Student: The target is an archaeal THUMP domain-containing protein: MIKVFYFKNRNELKNFLESLKNKFLKGEGEFIYRISGNKLLLFYNGEIEGGNIAYVINKIEEIPELLKDYEFKSFAVRSKRNNSMEDNRIVGKMIKEKMGKIVDLENPDIKVILDDIDGLTIFFIK
The starting antibody Fv, numbered sequentially along each chain, is: VH: EVQLVESGGGLVKPGGSLRLSCAASGFTFSVKNMSWVRQTPEKRLEWVATIFDDGDDTYFPDSVQGRFTISRDNAKNSLYLQMNSLRAEDTAVYYCARAIGEYGGGYGFSWGQGTTVTVSS VL: DIVMTQTPLSLSVTPGQPASISCKSSQSLLSSYGYLYLNWYLQKPGQSPQLLIYLGSNRASGVPDRFSGSGSGTDFTLKISRVEAEDVGVYYCLQDFTHLKTFGGGTKVEIK

Co-folded model of the target and the binder:
């Protein structure tokens, strides 16, 4: 299971990691993580509250297939990556054309969010 | 008609604090990334902060990192810059800026009219 | 940090003559999808900066076609084919290839 977490500052990130380390010392699972600034990408086997379920991808062209089982009519793409304008345009066009979904920037059913965290490209939905 | 109106500038001593505000109208504020850009007395332009549309991501140059905080209130169509530990080199006209173009995170900036901050003994 | 070097610092131009402004970046501004993340602004006297050129070569809405932008990777040029009195002001390049945006130092254009 992969989750992404966004923290307001480094201290909140550190406190969250310490809580996970204490929980997993009690034998409740295993985890590894990657950090970029105040962002945490967590790989784990167990129950962890919060964050967003994330998908690690090699190419943005993988996104429509990974979304096929989600129920939604409208969407917006909101990339947090450098070059976010091109992500939003290209990924938006693929979802619209390949999946027949409607672009709605103001009130989407889902937001598709891209980010780069510690050398990995991810997306998640909100 | 897109409008960005800055306020909160003034004279402050080194080490002091100011809070700048920007009132936005004429566009859907909640889907746009917003920035602050300043112009020094020497007419150099310096980007000082960006906040994403949902408020979750913020970015700053090293020169203001840790001293400035950017925030937004999407219900009030308002952008804010909290400036702490002000230095003489922070003296500038501060512009509120929104991203231009499609999809909220487009290219370039559309600028307000600016508010003047002077940091002097 | 991406350093932007803009030359010249100033230009004095006879009306109707061409002008050219250079901007160089310390690293490539070309994305893997072929976009150039270099914009040009004009600040006329007493005004806020206004976008002229975006993504290397695209004119912003309402910008006359005597303005053109070109470039590849690290070297960028703004050209004014025939300078008019309304073109006076300070020109700035901006890179927004990363989240950490940087401006060139500016070029003041005056009528001779």
């Amino acid at each position: 299971m992969i989750k992404v977490f966004y923290f307001k500052n480094r201290n909140e990130l550190k406190n969250f990691l310490e809580s996970l380390k204490n929980k997993f010392l009690k034998g409740e699972g295993e985890f590894i993580y990657r950090i970029s600034g105040n962002k945490l990408l967590l790989f784990y086997n167990g129950e962890i509250e919060g964050g967003n379920i994330a998908y690690v991808i090699n190419k943005i062209e993988e996104i429509p297939e990974l979304l096929k089982d989600y129920e939604f009519k409208s969407f917006a793409v909101r990339s947090k990556r450098n070059n976010s304008m091109e992500d939003n345009r290209i990924v938006g066009k693929m979802i619209k054309e390949k999946m027949g979904k409607i672009v709605d920037l103001e009130n989407p059913d889902i937001k598709v969010i891209l980010d780069d965290i510690d050398g990995l490209t991810i997306f998640f939905i909100k | 008609e897109v409008q960005l109106v800055e306020s909160g500038g003034g004279l402050v001593k080194p080490g002091g604090s100011l809070r700048l505000s920007c009132a936005a109208s004429g566009f859907t504020f909640s889907v746009k990334n917003m920035s602050w850009v300043r112009q020094t007395p020497e007419k150099r332009l310096e980007w000082v902060a960006t906040i994403f549309d949902d408020g979750d991501d913020t970015y700053f140059p090293d020169s203001v990192q840790g001293r400035f905080t950017i925030s937004r209130d999407n219900a009030k169509n308002s952008l804010y810059l909290q400036m702490n530990s002000l230095r003489a080199e922070d003296t500038a006209v501060y512009y509120c800026a929104r991203a231009i173009g499609e999809y909220g995170g487009g290219y370039g900036f559309s600028w307000g009219q600016g508010t003047t901050v002077t940091v002097s003994s | 940090d991406i350093v932007m070097t803009q030359t010249p610092l100033s230009l004095s131009v006879t009306p109707g003559q061409p002008a050219s402004i250079s901007c160089k970046s310390s690293q490539s501004l070309l994305s893997s999808y072929g976009y150039l993340y270099l914009n040009w602004y004009l600040q006329k006297p007493g005004q806020s900066p206004q976008l002229l050129i975006y993504l290397g070569s695209n004119r912003a809405s309402g910008v006359p076609d005597r303005f053109s932008g070109s470039g590849s990777g690290t070297d960028f040029t703004l050209k004014i084919s025939r300078v008019e009195a309304e073109d006076v002001g300070v020109y700035y390049c901006l890179q927004d290839f990363t989240h950490l945006k940087t401006f060139g130092g500016g070029t003041k254009v005056e009528i001779k």

Tutor: All structures and binding effects here are predictions; nothing is measured.

Student: What's the predicted binding outcome of light-chain F97→E?

Tutor: A large reduction. F97, in CDR-L3, only grazes target N82 and N83, and the variant has no reliable pose. Such slight contacts don't explain the loss; perhaps the ring supports the surrounding loops.

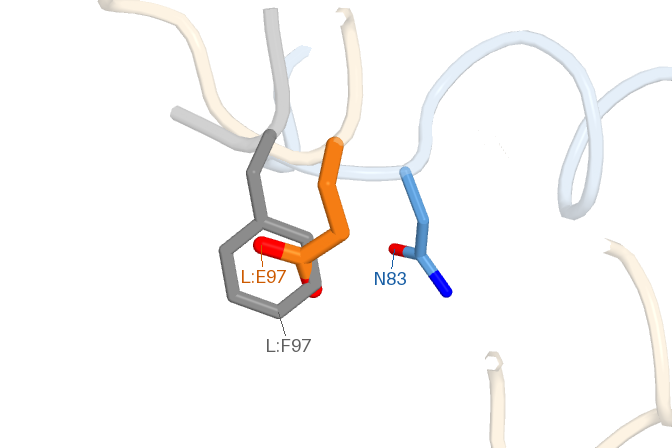
Light-chain F97→E near target N83, with the old side chain gray, the new one orange and target residues blue. Each close-up shows one of several predicted models, with close polar atoms joined by dashes; the description keeps to bonds found in a majority of the models.

Student: Is light-chain L55→Y likely to harm binding?

Tutor: Yes, likely harmful. L55, in CDR-L2, rests against target M85, a natural hydrophobic pairing. The variant's placement is uncertain, but tyrosine may be too bulky there.

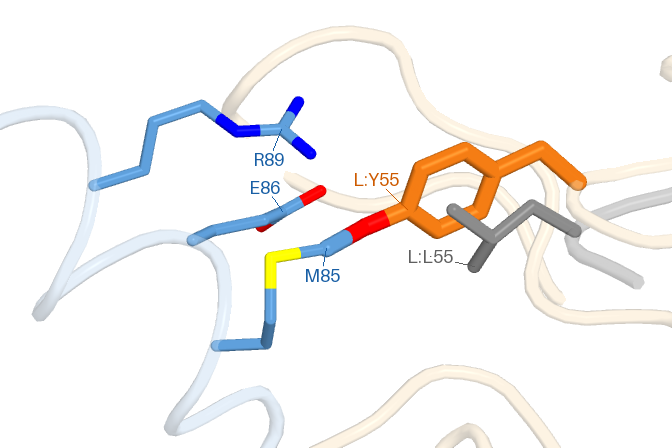
Light-chain L55→Y near target M85, E86 and R89.

Student: Is light-chain S31→Q predicted to improve on the incumbent?

Tutor: No, it's a large step backward. S31, in CDR-L1, hydrogen-bonds to target E86. Glutamine could also donate a bond, but may be too long, and no dependable pose emerges.

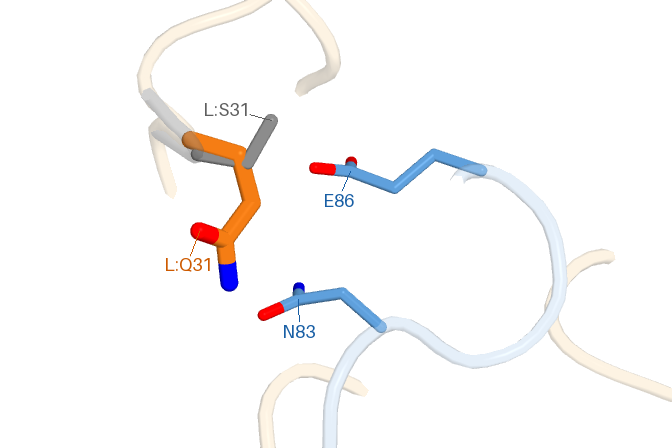
Light-chain S31→Q laid onto the earlier pose, near target N83 and E86.

Student: What's the expected outcome of light-chain S31→Y?

Tutor: A large reduction, again without a trustworthy pose. Tyrosine keeps a hydroxyl but holds it much farther from the backbone, probably too far to replace serine's bond to target E86.

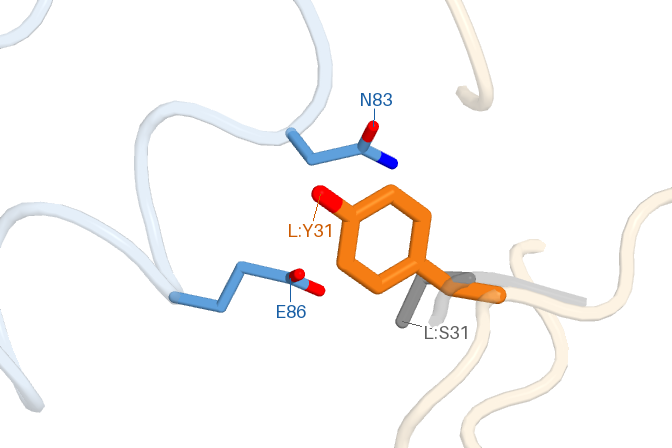
Light-chain S31→Y laid onto the earlier pose, near target N83 and E86.

Student: Is light-chain Y37→D likely to hurt binding?

Tutor: Yes, likely very harmful. Y37 lies against target N83 and hydrogen-bonds to E86. The new arrangement is unresolved, but aspartate removes the ring and plausibly puts a negative charge near that glutamate.

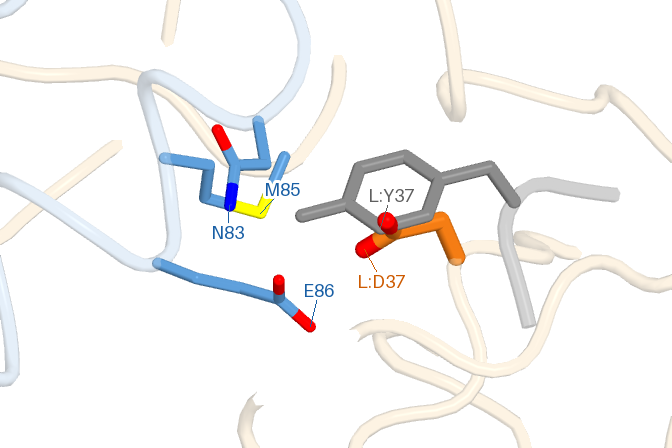
Light-chain Y37→D near target N83, M85 and E86.

Student: Is heavy-chain D57→N predicted to beat the incumbent?

Tutor: No, it's a step backward, with an uncertain pose. D57, in CDR-H2, forms salt bridges with target K39 and K80, though it also sits near the acidic D115. Neutral asparagine presumably gives up more attraction than it relieves repulsion.

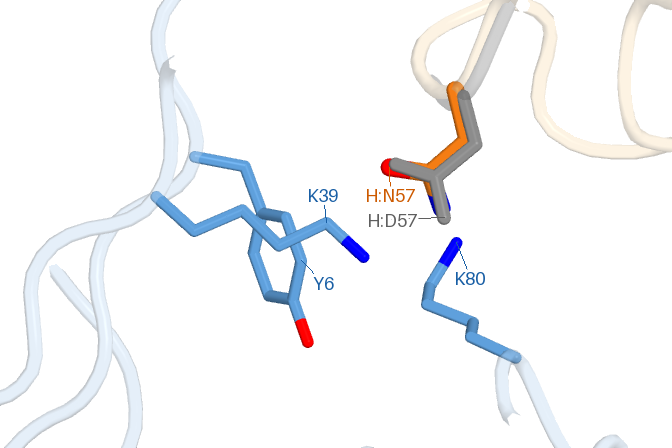
Heavy-chain D57→N laid onto the earlier pose, near target Y6, K39 and K80.

Student: What does light-chain S31→L do to predicted binding?

Tutor: It reduces it sharply and leaves the pose in doubt. Leucine cannot replace the hydrogen bond to target E86. With glutamine and tyrosine also losing, I infer that this spot needs something small and polar.

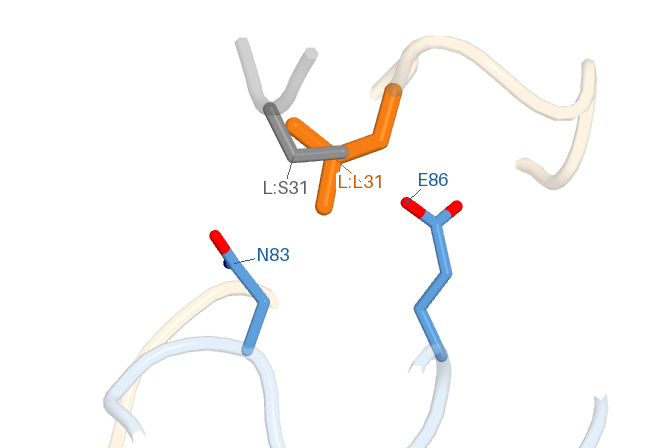
Light-chain S31→L near target N83 and E86.

Student: Is heavy-chain G106→E likely to be harmful?

Tutor: Yes, likely harmful. Either residue at this CDR-H3 position just brushes target M85. Nearby, a backbone hydrogen bond to target N88 passes from heavy-chain Y103 to G104, and Y103 gains contact with target V103. These shifts don't clearly explain the loss; the loop may need glycine's flexibility.

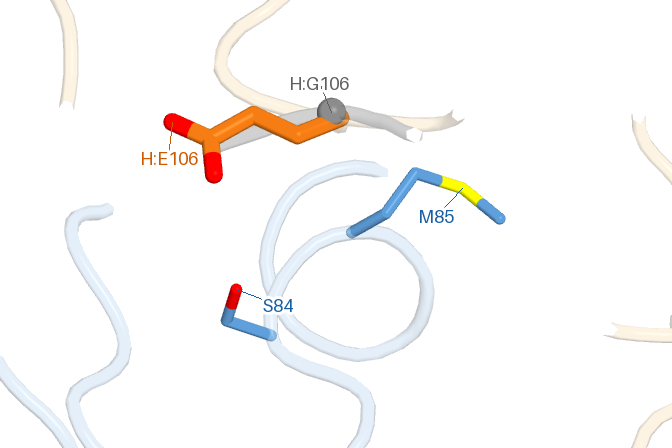
Heavy-chain G106→E near target S84 and M85.

Student: Would light-chain Y35→R be a predicted improvement?

Tutor: No, a large step backward. Y35, in CDR-L1, lies against target M85 and E86. Arginine could in principle pair with E86, but no credible pose appears. The flat ring probably matters more than that opportunity.

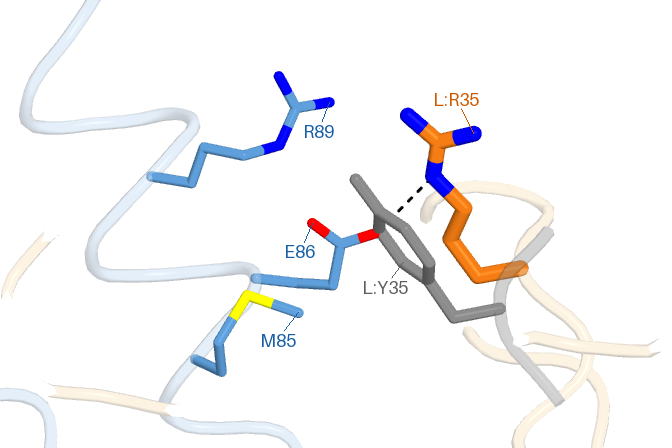
Light-chain Y35→R near target M85, E86 and R89.

Student: What's the computed outcome of light-chain Y33→E?

Tutor: A large reduction. Y33 covers target I60, E86 and I90. The variant can't be placed reliably, but glutamate seems poorly suited to two isoleucines and another acid.

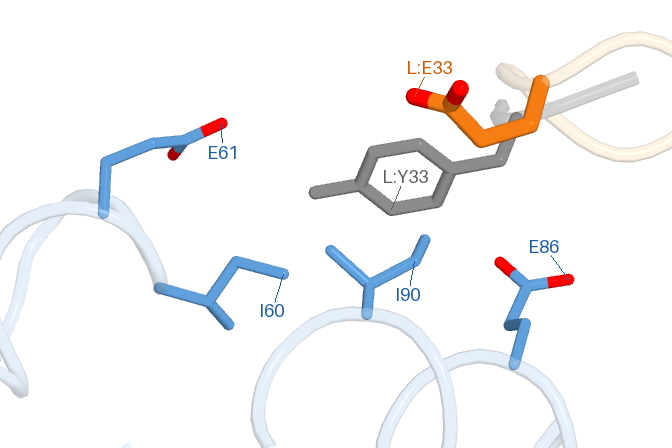
Light-chain Y33→E laid onto the earlier pose, near target I60, E61, E86 and I90.

Student: Is light-chain Y37→E likely to weaken binding?

Tutor: Yes, likely harmful, though less so than aspartate. Glutamate gains a salt bridge to target R89, but loses the N83 contact and replaces the hydrogen bond to E86 with like-charge proximity. Elsewhere, heavy-chain Y103 gains packing but loses its bond to target N88, while light-chain L55 leaves target M85. Both acids suggest that this position prefers a neutral donor. The starting design remains the incumbent.

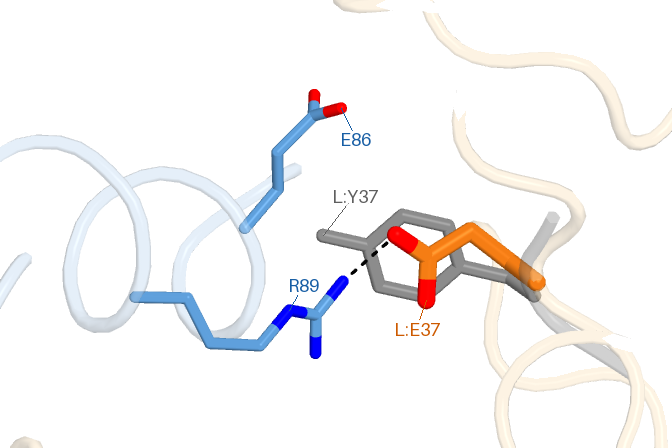
Light-chain Y37→E near target E86 and R89, with the old binder laid onto the new pose.

Student: Is heavy-chain N33→Y predicted to improve on the incumbent?

Tutor: Yes, an improvement, and it carries forward. N33, in CDR-H1, has no consistent target contact, whereas tyrosine lies against target R78 and hydrogen-bonds to N88. A ring suits arginine's broad, charged end, and the extra reach probably helps.

The pose also shifts. Heavy-chain E102 gains a salt bridge to target K96, and heavy-chain Y103 moves its backbone bond from target N88 to R78. Heavy-chain F52 and D57 lose packing against target K80, so the gain may reflect the whole rearrangement.

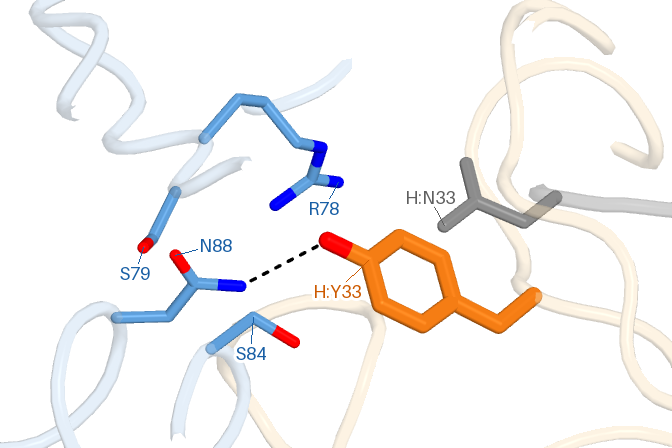
Heavy-chain N33→Y near target R78, S79, S84 and N88.

Student: What's the predicted binding outcome of light-chain H99→N?

Tutor: An improvement, so it joins the incumbent. In the shifted pose, H99 of CDR-L3 touches target N82 and hydrogen-bonds to its backbone and to S84. Asparagine keeps these contacts, adding a bond to the R81 backbone and a backbone-to-backbone bond with N82. Its compact amide seems to match this target loop well.

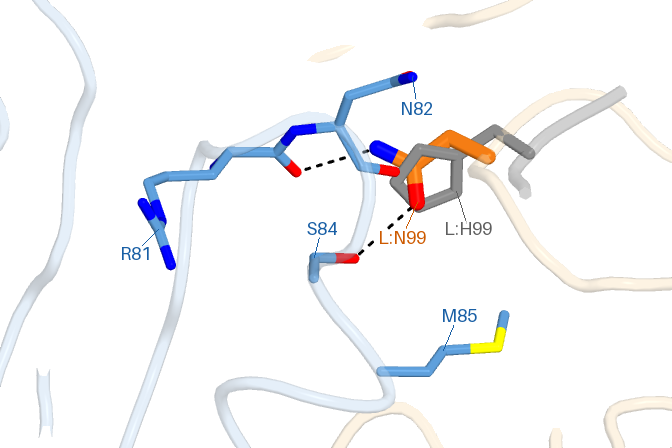
Light-chain H99→N near target R81, N82, S84 and M85.

Student: Is light-chain N99→R likely to harm binding?

Tutor: Yes, likely harmful, so asparagine stays. Arginine still bonds to target R81 and N82 and reaches the K80 backbone, while heavy-chain Y33 gains contact with target M85. But the bond to target S84 disappears. That loss, or a long cation beside a basic loop, may outweigh the additions.

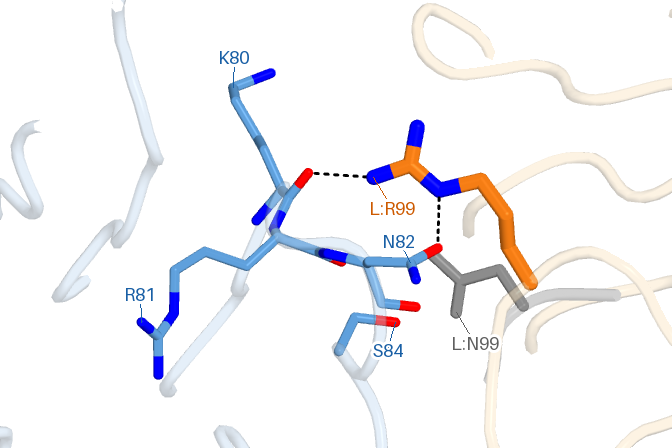
Light-chain N99→R near target K80, R81, N82 and S84.

Student: Is heavy-chain D56→Y predicted to do better than the incumbent?

Tutor: Yes, an improvement, and it is kept. D56, in CDR-H2, only skims target K80, while tyrosine settles against target Y6, F7 and K8. Those rings and lysine's aliphatic stem plausibly suit an aromatic partner. Heavy-chain T28 and S30 also gain hydrogen bonds to target E106 and K111, respectively. However, heavy-chain D53 loses its salt bridge to target R78, and light-chain T98 leaves target N82.

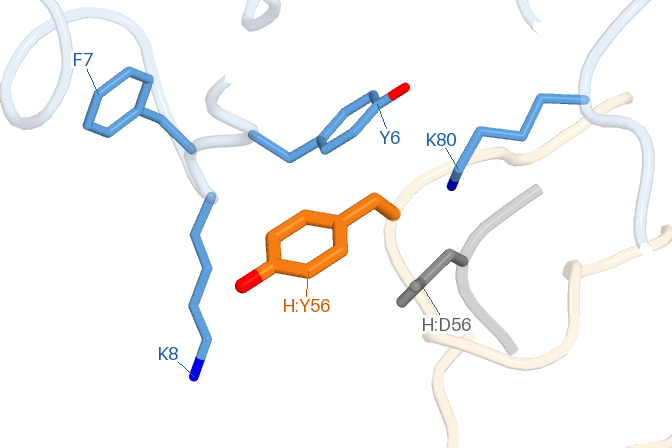
Heavy-chain D56→Y near target Y6, F7, K8 and K80.

Student: Which design comes out best overall?

Tutor: The one combining heavy-chain N33→Y and D56→Y with light-chain H99→N. It is predicted to bind far better than the start, with a confidently modelled interface: VH: EVQLVESGGGLVKPGGSLRLSCAASGFTFSVKYMSWVRQTPEKRLEWVATIFDDGYDTYFPDSVQGRFTISRDNAKNSLYLQMNSLRAEDTAVYYCARAIGEYGGGYGFSWGQGTTVTVSS VL: DIVMTQTPLSLSVTPGQPASISCKSSQSLLSSYGYLYLNWYLQKPGQSPQLLIYLGSNRASGVPDRFSGSGSGTDFTLKISRVEAEDVGVYYCLQDFTNLKTFGGGTKVEIK

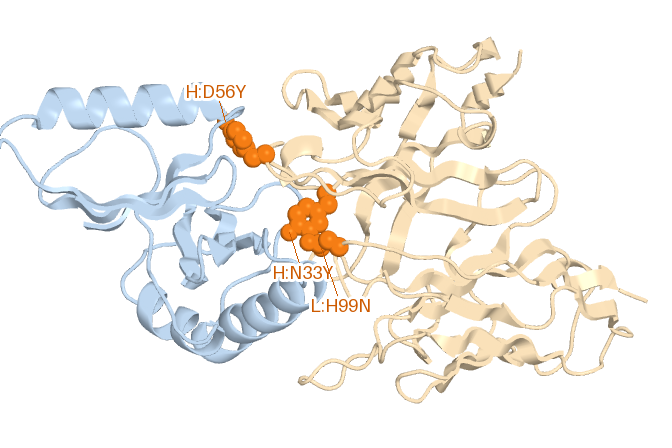
The whole final complex, with the target pale blue, the binder pale orange and side chains that differ from the start as orange spheres.

Student: What does this target want from a binder?

Tutor: The predictions favor light-chain tyrosines at 33, 35 and 37 against the target helix bearing M85, E86, R89 and I90, with a small serine at 31 bonding to E86. They also favor light-chain L55 and F97, and a compact amide at 99 for the target's R81 to S84 stretch.

On the heavy chain, they favor tyrosine at 33 against target R78 and N88, tyrosine at 56 against target Y6 to K8, an acid at 57 for target K39 and K80, and glycine at 106. Heavy-chain T28, E102 and Y103 also engage the target, but their alternatives are untested.

The predictions argue against enlarging light-chain S31 or L55, replacing the light-chain rings with charged residues, especially acids near target E86, neutralizing heavy-chain D57, or putting arginine at light-chain 99.